# Reading an antibody interface with an ASCH domain-containing protein

The antibody Fv studied here covers a largely helical surface of an ASCH domain-containing protein from Bacteria candidate phyla. Aromatic side chains lie among acidic and basic ones, and the patch extends onto neighboring strands and loops.

Target sequence: MIHELKLQPAPFNAITAGTKGIECRLYDEKRQQIQLGDTLIFKRNPELEQTISAEVIGLLRYPTFSALFADFSPQMFGGESVEALEKLIYSFYSKEDEAKFGVLGIRIRLVD

Starting design: VH: QVQLVQSGAEVKKPGASVKVSCKASGYTIEDAPINWVRQAPGQGLEWMGWINADYGLTDYAQKVQGRVTMTADTSTSTAYMDLRSLRSDDTAVYYCARKAGPGSFTGMAVWGQGTTVTVSS VL: DIVMTQTPLSLSVTPGQPASISCKSSQSVVDLLDVSYFYWYLQKPGQPPQLLIYEISNRFSGVPDRFSGSGSGTDFTLKISRVEAEDVGIYYCMQRDGTTFTFGQGTKVEIK

Structure prediction before any mutation:
Amino acid sequence: MIHELKLQPAPFNAITAGTKGIECRLYDEKRQQIQLGDTLIFKRNPELEQTISAEVIGLLRYPTFSALFADFSPQMFGGESVEALEKLIYSFYSKEDEAKFGVLGIRIRLVD
Amino acid sequence: QVQLVQSGAEVKKPGASVKVSCKASGYTIEDAPINWVRQAPGQGLEWMGWINADYGLTDYAQKVQGRVTMTADTSTSTAYMDLRSLRSDDTAVYYCARKAGPGSFTGMAVWGQGTTVTVSS
Amino acid sequence: DIVMTQTPLSLSVTPGQPASISCKSSQSVVDLLDVSYFYWYLQKPGQPPQLLIYEISNRFSGVPDRFSGSGSGTDFTLKISRVEAEDVGIYYCMQRDGTTFTFGQGTKVEIK
Repeated sequence: MIHELKLQPAPFNAITAGTKGIECRLYDEKRQQIQLGDTLIFKRNPELEQTISAEVIGLLRYPTFSALFADFSPQMFGGESVEALEKLIYSFYSKEDEAKFGVLGIRIRLVD
Repeated sequence: QVQLVQSGAEVKKPGASVKVSCKASGYTIEDAPINWVRQAPGQGLEWMGWINADYGLTDYAQKVQGRVTMTADTSTSTAYMDLRSLRSDDTAVYYCARKAGPGSFTGMAVWGQGTTVTVSS
Repeated sequence: DIVMTQTPLSLSVTPGQPASISCKSSQSVVDLLDVSYFYWYLQKPGQPPQLLIYEISNRFSGVPDRFSGSGSGTDFTLKISRVEAEDVGIYYCMQRDGTTFTFGQGTKVEIK
């Protein structure tokens, strides 16, 4: 199955460079559709003209984003530090969101 | 019924500080980030920052960076905005706001009633 | 820094007539986590702002169908198909950029 995601330039470039290997999201109804072997198509904001394709090679379930970020280097998420990653993610999400849905780490591998 | 109730009006002199409170009812203050927005008389809305009380995280608008501190007391379900070194152009109505519910991307859907802060020499 | 420019800055409308407000951003709206961070607010006289539109075109709960949002890239529009007396106030666009928010300067809507 194919899933399309949009990324800011920095995380998009980090995937292209091979340094970002995990995409993270709230495990909402949309993310519950993602399975191992599925294809992710990332589109680069804002023009959405540049794309990269990646295969889903791992699905990591965590209770919180903090717990996920603690298990990997920040570069795996395309971030400079855990502090920066948490500041960004927790500007959107709260304890209530994490309690209701949980967190998904999506391990990816670039494909051509 | 989910509400944000703010503290009353304040009159301050230049150089003083003000601490505005925002009390949540119907849920706890840590259930979502709390944004602070101000509006000078006859002017538009200006975002000042947010606090995520559960994770102890904040971000502030550059214009008020260094003069503002946002905190929360989870035992009383209350967020606070402390603005220091007040100037006359800090005269405004100060609002707190949050998103609607879990998983929503509604930005600032629930607003406090506003707190008027007057800074006069 | 993002600059959000609204036009017109004020308009007077005969009741029952349409109104249109434009908001132009100095940067394209950036979708982080598959979310479009563009909003419209109404501030009625003597009241706090109220959310009308989120994610460019989604009406918030309780907002009448006469309000519609559209746009992409840097150009966004709020339309009121038939202005009513209760629609009087100042309309603001807002955009998120990373962890920060920026409001437009406002458009005052009056009944003539």

All structures and binding outcomes below come from computation rather than measurement. Binder positions carry H: or L: for the heavy or light chain and are numbered sequentially along each, while target residues have no prefix. Each mutant is compared with the baseline, the best design so far, and its swaps are kept only if it scores higher.

## Y to V at position H:55, S to M at position L:28

How do a smaller CDR-H2 residue and a longer CDR-L1 residue fare?

Prediction: The mutant scores below the baseline. H:Y55 originally rests on Y90 and hydrogen-bonds to E98, while L:S28 touches P46. Valine cannot supply that hydrogen bond, but without a reliable modelled complex the cause stays uncertain.

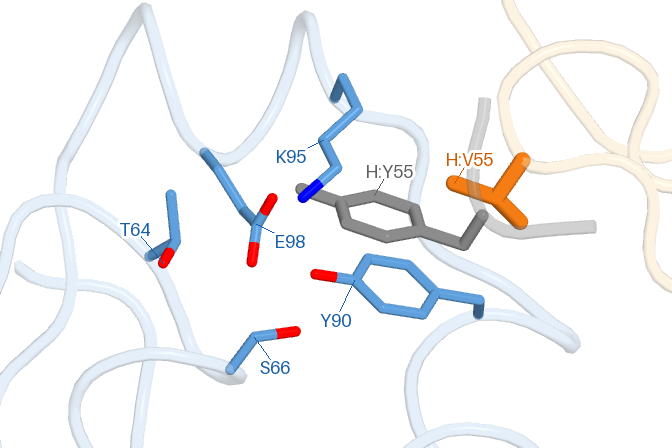
Y (gray) to V (orange) at position H:55, with target residues including Y90 and E98 in blue. Dashes in these pictures mark polar contacts in a single prediction; the discussion ignores those that don't recur across predictions.

## Y to E at position H:55, D to L at position L:31

What if one chain gains an acid and the other loses one?

Prediction: The pair is computed to be unfavorable, and its placement is uncertain. Leucine cannot reproduce the salt bridge from L:D31 to K6, and glutamate might repel E98, the tyrosine's former partner.

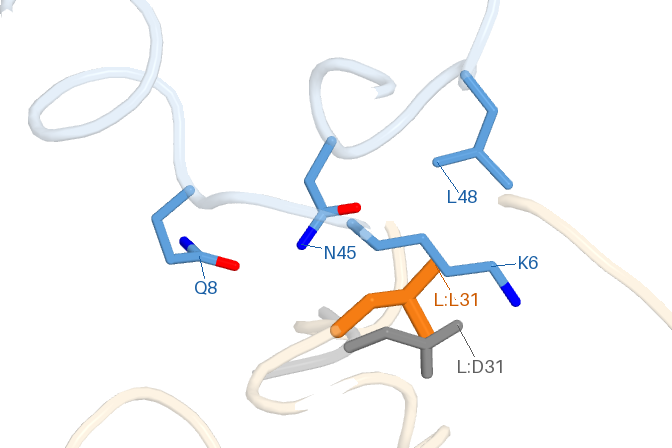
D to L at position L:31, with target K6, Q8 and N45.

## I to V at position H:29, L to I at position L:32

Do small changes in hydrophobic shape matter here?

Prediction: The score is essentially unchanged. Neither residue at H:29 steadily contacts the target. L:I32 gives up leucine's contacts with Q8 and F92, suggesting that these are dispensable.

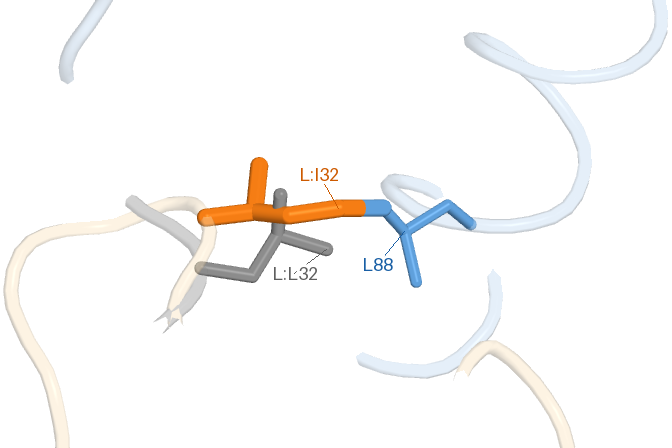
L to I at position L:32, with target L88 and the old binder overlaid on the new pose.

## D to E at position H:31, Y to W at position H:55

What comes of a longer acid and a larger ring?

Prediction: This mutant is inferior by the score. In the baseline, H:D31 lies against the similarly charged E96 and bonds to S94 through its backbone, while H:Y55 meets Y90 and E98. The larger replacements may fit poorly, though no dependable structure shows how.

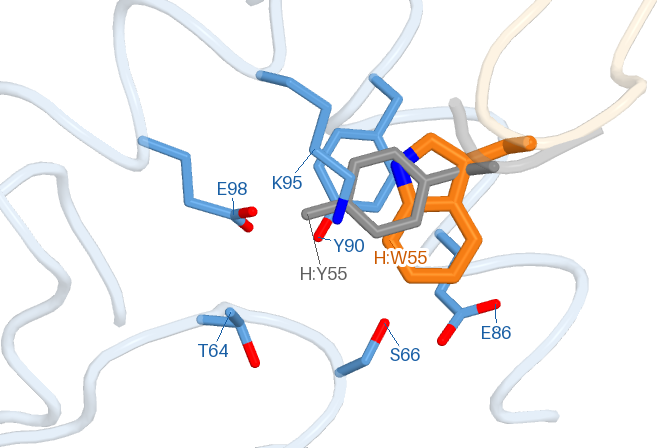
Y to W at position H:55, with target Y90, K95 and E98.

## Y to F at position H:55, L to V at position L:32

What follows from removing a hydroxyl and shortening a leucine?

Prediction: The mutant scores about level with the baseline. H:F55 loses the E98 hydrogen bond but keeps Y90 and adds K95, while L:V32 retains only F92. A new salt bridge from H:R98 to E96 may help offset the losses.

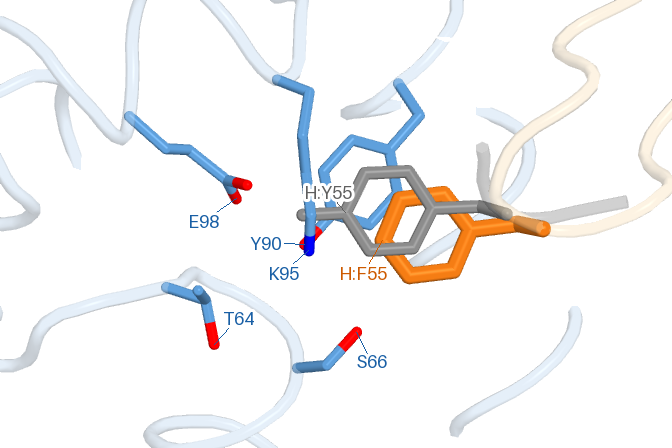
Y to F at position H:55, with target Y90, K95 and E98.

## D to E at position L:31, R to K at position L:96

Does shape matter when both charges are preserved?

Prediction: The pair is computed to be roughly neutral. L:E31 keeps the K6 salt bridge, and L:K96 still meets S91 and F92. Hydrogen bonds to N45 and the S91 backbone disappear at no evident net cost.

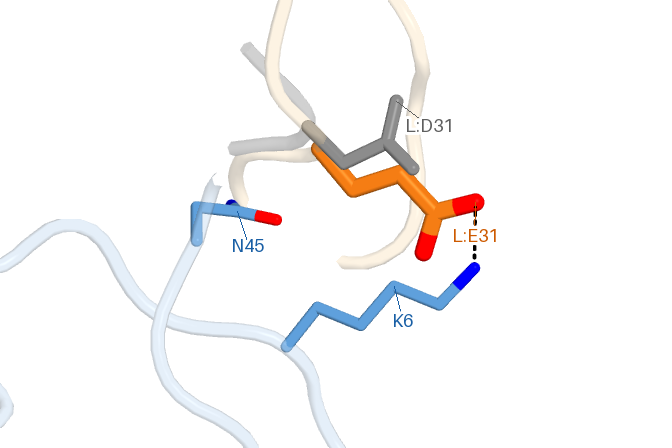
D to E at position L:31, with target K6 and N45.

## P to F at position H:33, T to Q at position L:99

How does extra bulk around target S91 fare?

Prediction: The result scores below the baseline. H:P33 only grazes Y90, S91 and Y93, whereas L:T99 sits against L88 and S91. Crowding is possible, but the mutant cannot be placed reliably.

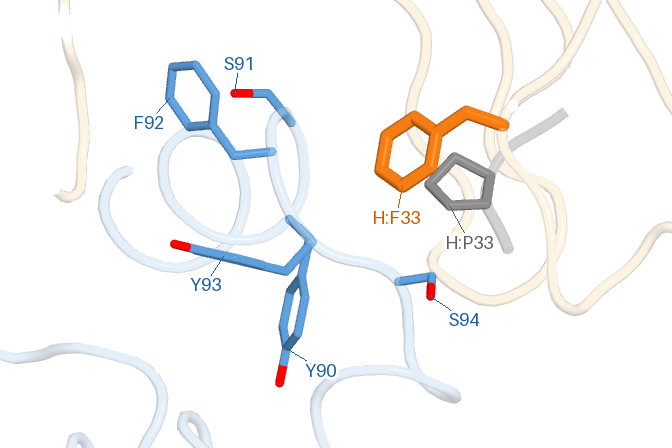
P to F at position H:33, with target Y90, S91 and Y93.

## P to W at position H:33, T to Q at position H:58

What about tryptophan in CDR-H1, paired with glutamine in CDR-H2?

Prediction: These swaps are computed to be unfavorable, with no trustworthy pose. Both original residues make only glancing contact, H:T58 with K87. A large ring may not fit at H:33, although neither aromatic swap is tested alone.

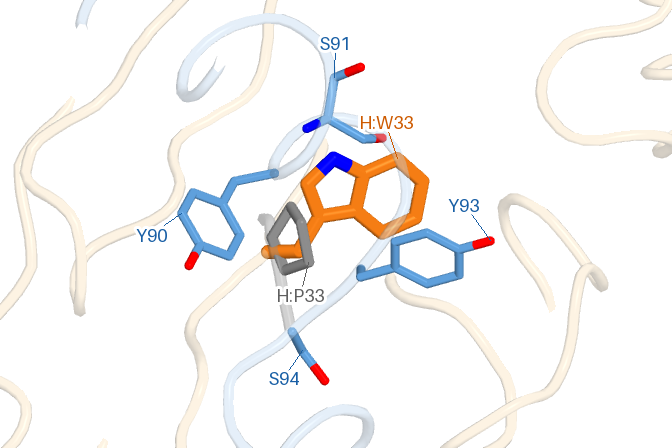
P to W at position H:33, with target Y90, Y93 and S94.

## N to Q at position H:52, R to S at position L:96

What happens when residues that bond to the target's backbone change length?

Prediction: By the score, the mutant is inferior. H:N52 normally bonds to the backbone of Y90 and Y93, and L:R96 to that of S91. Such bonds need precise reach, a plausible explanation that the uncertain new structure cannot confirm.

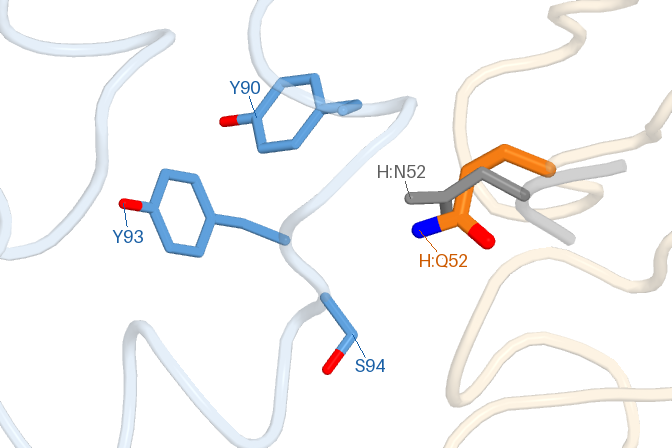
N to Q at position H:52, with target Y90, Y93 and S94.

## Y to K at position H:55, V to L at position L:30

How do a flexible positive residue and a longer hydrophobic one fare?

Prediction: The mutant scores far above the baseline and replaces it. H:K55 keeps the Y90 contact and hydrogen-bonds to S66 instead of E98. Lysine may suit this spot because its hydrocarbon stem can lie on a ring while its charge complements the nearby acid.

L:L30 keeps Q8 and trades N45 for the hydrophobic F92. Elsewhere, H:R98 gains a salt bridge to E96 and H:N52 loses its bonds to the target's backbone. Neither swap can take sole credit.

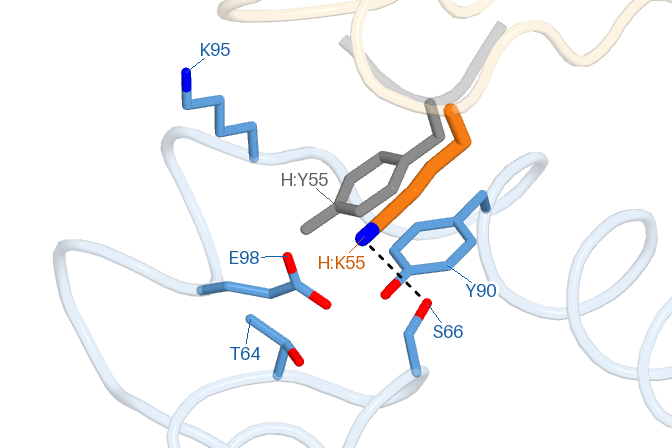
Y to K at position H:55, with target S66, Y90 and E98.

## D to Y at position L:34, T to M at position L:99

What do larger, less polar light-chain residues do?

Prediction: They are computed to be strongly unfavorable. L:D34 forms salt bridges with K30 and R31, whereas tyrosine merely brushes R25 and R31. L:M99 adds K87 to its contacts, which probably cannot compensate for the lost charge pairing.

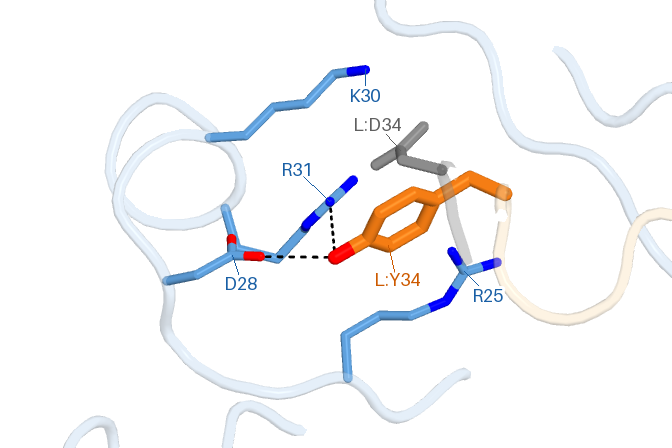
D to Y at position L:34, with target R25, K30 and R31.

## P to I at position H:33, L to F at position L:33

What if both chains present more hydrophobic surface near target Y93?

Prediction: This mutant is superior by the score and becomes the baseline. H:I33 settles against S91, Y93 and S94, where proline hardly reaches the target. L:F33 keeps R25, F92 and Y93 and adds I89.

Fuller packing may explain the joint gain. H:N52 also recovers its bonds to the target's backbone, and H:K55 forms a salt bridge with E98.

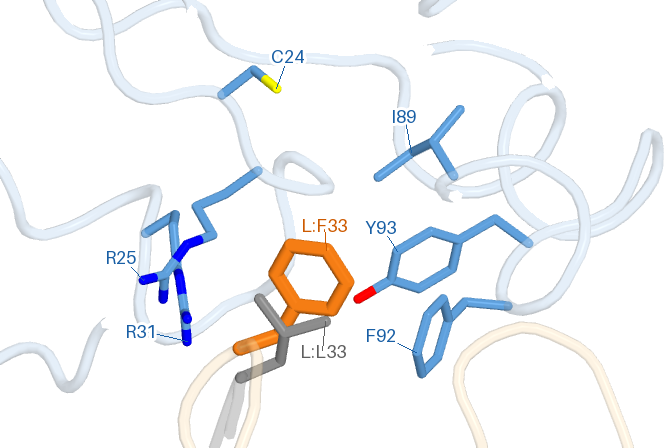
L to F at position L:33, with target R25, I89, F92 and Y93.

## K to Y at position H:99, P to N at position H:102

How does CDR-H3 respond to exchanging its lysine and proline?

Prediction: The design scores below the baseline. H:Y99 loses lysine's salt bridge to D97 and only skims S91 and F92. H:N102 leaves E96 and K100 for Y93 and bonds to D97 through its backbone, perhaps a poor substitute for a charged partner.

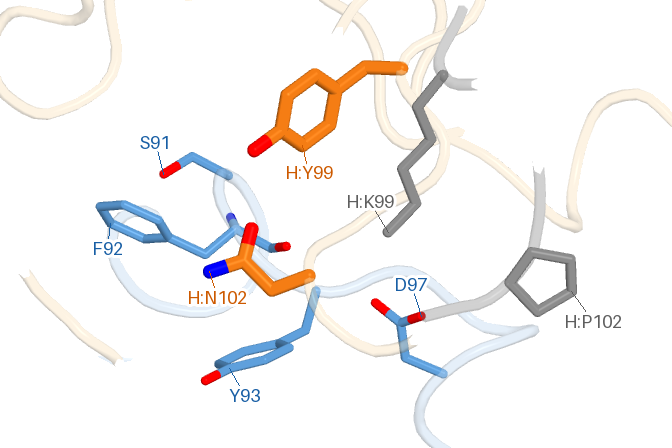
P to N at position H:102 and K to Y at position H:99, with target Y93 and D97 and the old binder overlaid on the new pose.

## T to N at position H:106, D to E at position L:31

Does a longer acid matter alongside a polar CDR-H3 swap?

Prediction: The score hardly moves. L:E31 reproduces aspartate's contacts with K6 and N45, and H:106 has no lasting target contact before or after.

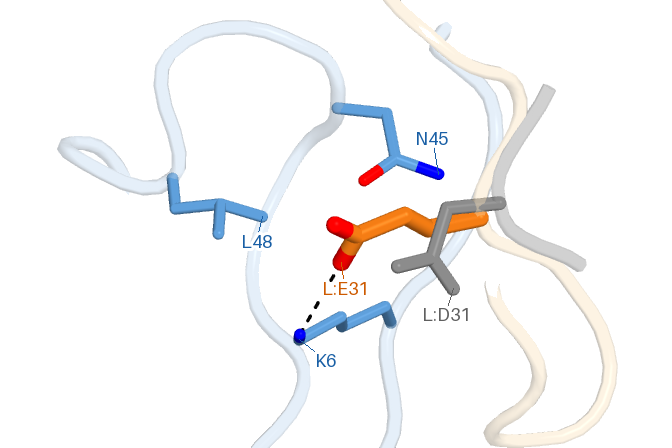
D to E at position L:31, with target K6, N45 and L48.

## G to K at position H:101, G to E at position H:103

What if two glycines acquire charged side chains?

Prediction: The combination is inferior by the score. H:K101, like glycine, scarcely touches E96. H:E103 meets F101 but loses the backbone hydrogen bond to D97. Reduced loop flexibility or an added acid near D97 could be responsible.

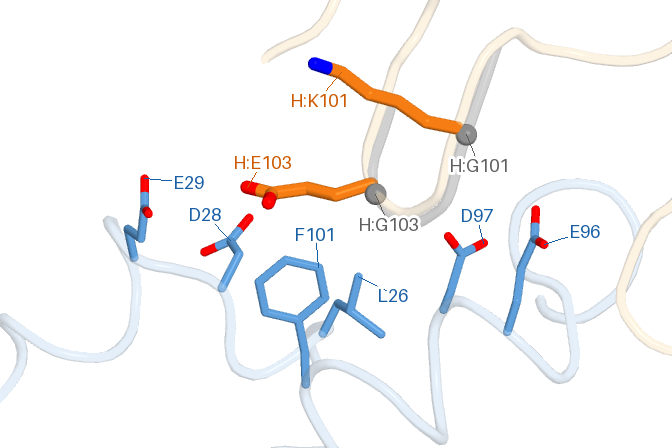
G to E at position H:103 and G to K at position H:101, with target E96, D97 and F101.

## L to I at position L:32, R to K at position L:96

How do two conservative swaps around target F92 combine?

Prediction: They score about even with the baseline. Both residues still touch F92, and L:K96 keeps a hydrogen bond to S91. Losing leucine's Q8 contact and arginine's bond to the S91 backbone appears tolerable.

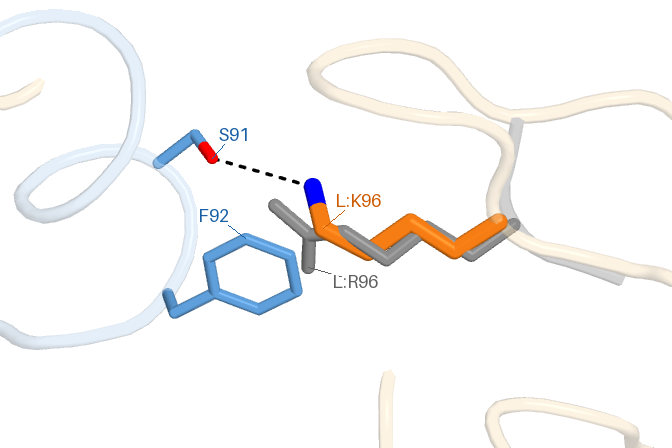
R to K at position L:96, with target S91 and F92.

## D to A at position H:54, K to S at position H:55

What happens when neighboring CDR-H2 residues become small and neutral?

Prediction: The mutant scores far below the baseline. H:D54 had rested against K95, and H:K55 had engaged Y90 and E98. The shorter replacements probably cannot maintain these contacts, but no reliable pose is available to check.

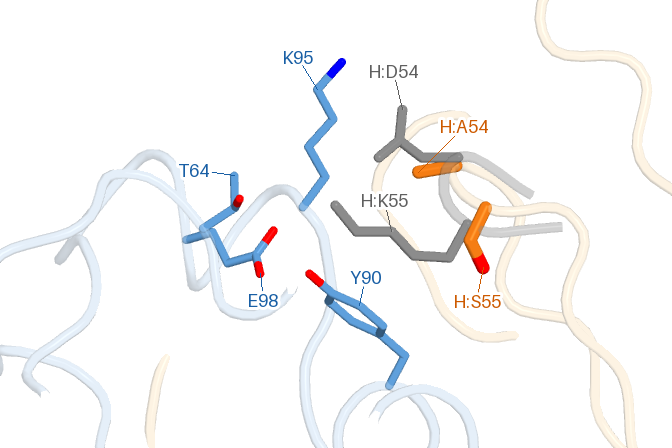
K to S at position H:55 and D to A at position H:54, with target Y90, K95 and E98.

## What the target wants from a binder

The best design scores far above the start. It carries Y to K at position H:55, V to L at position L:30, P to I at position H:33 and L to F at position L:33.

Final sequence: VH: QVQLVQSGAEVKKPGASVKVSCKASGYTIEDAIINWVRQAPGQGLEWMGWINADKGLTDYAQKVQGRVTMTADTSTSTAYMDLRSLRSDDTAVYYCARKAGPGSFTGMAVWGQGTTVTVSS VL: DIVMTQTPLSLSVTPGQPASISCKSSQSVLDLFDVSYFYWYLQKPGQPPQLLIYEISNRFSGVPDRFSGSGSGTDFTLKISRVEAEDVGIYYCMQRDGTTFTFGQGTKVEIK

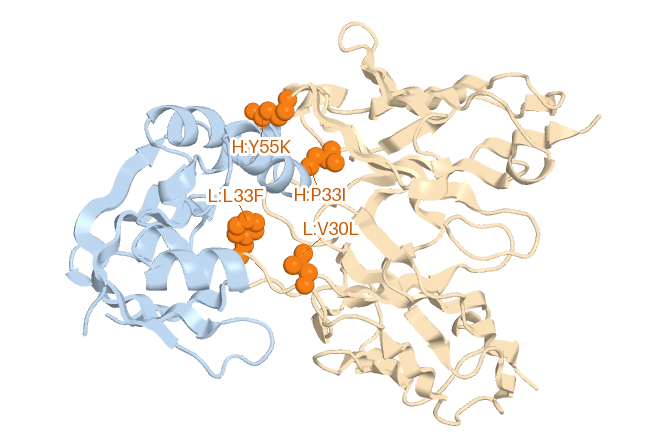
The final complex, with the target pale blue, the binder pale orange and the changed side chains as orange spheres.

The predictions favor hydrophobic cover over target I89 through Y93, with isoleucine at H:33 and phenylalanine at L:33. Leucine at L:30 is favored together with lysine at H:55, though it has no steady contact in the final model. H:N52 and L:R96 supply hydrogen bonds to this central stretch.

Around it, the predictions favor complementary charges: H:K55 for E98, H:R98 for E96, H:K99 for D97, either acid at L:31 for K6, and L:D34 for R25, K30 and R31. Conservative swaps at L:32 and L:96 are tolerated.

Because the swaps come in pairs, warnings about single positions remain inferences. The predictions disfavor removing the charges at L:31, L:34 or H:99, placing aromatic rings at H:33, charging the CDR-H3 glycines at H:101 and H:103, and using small, acidic or very bulky residues at H:55.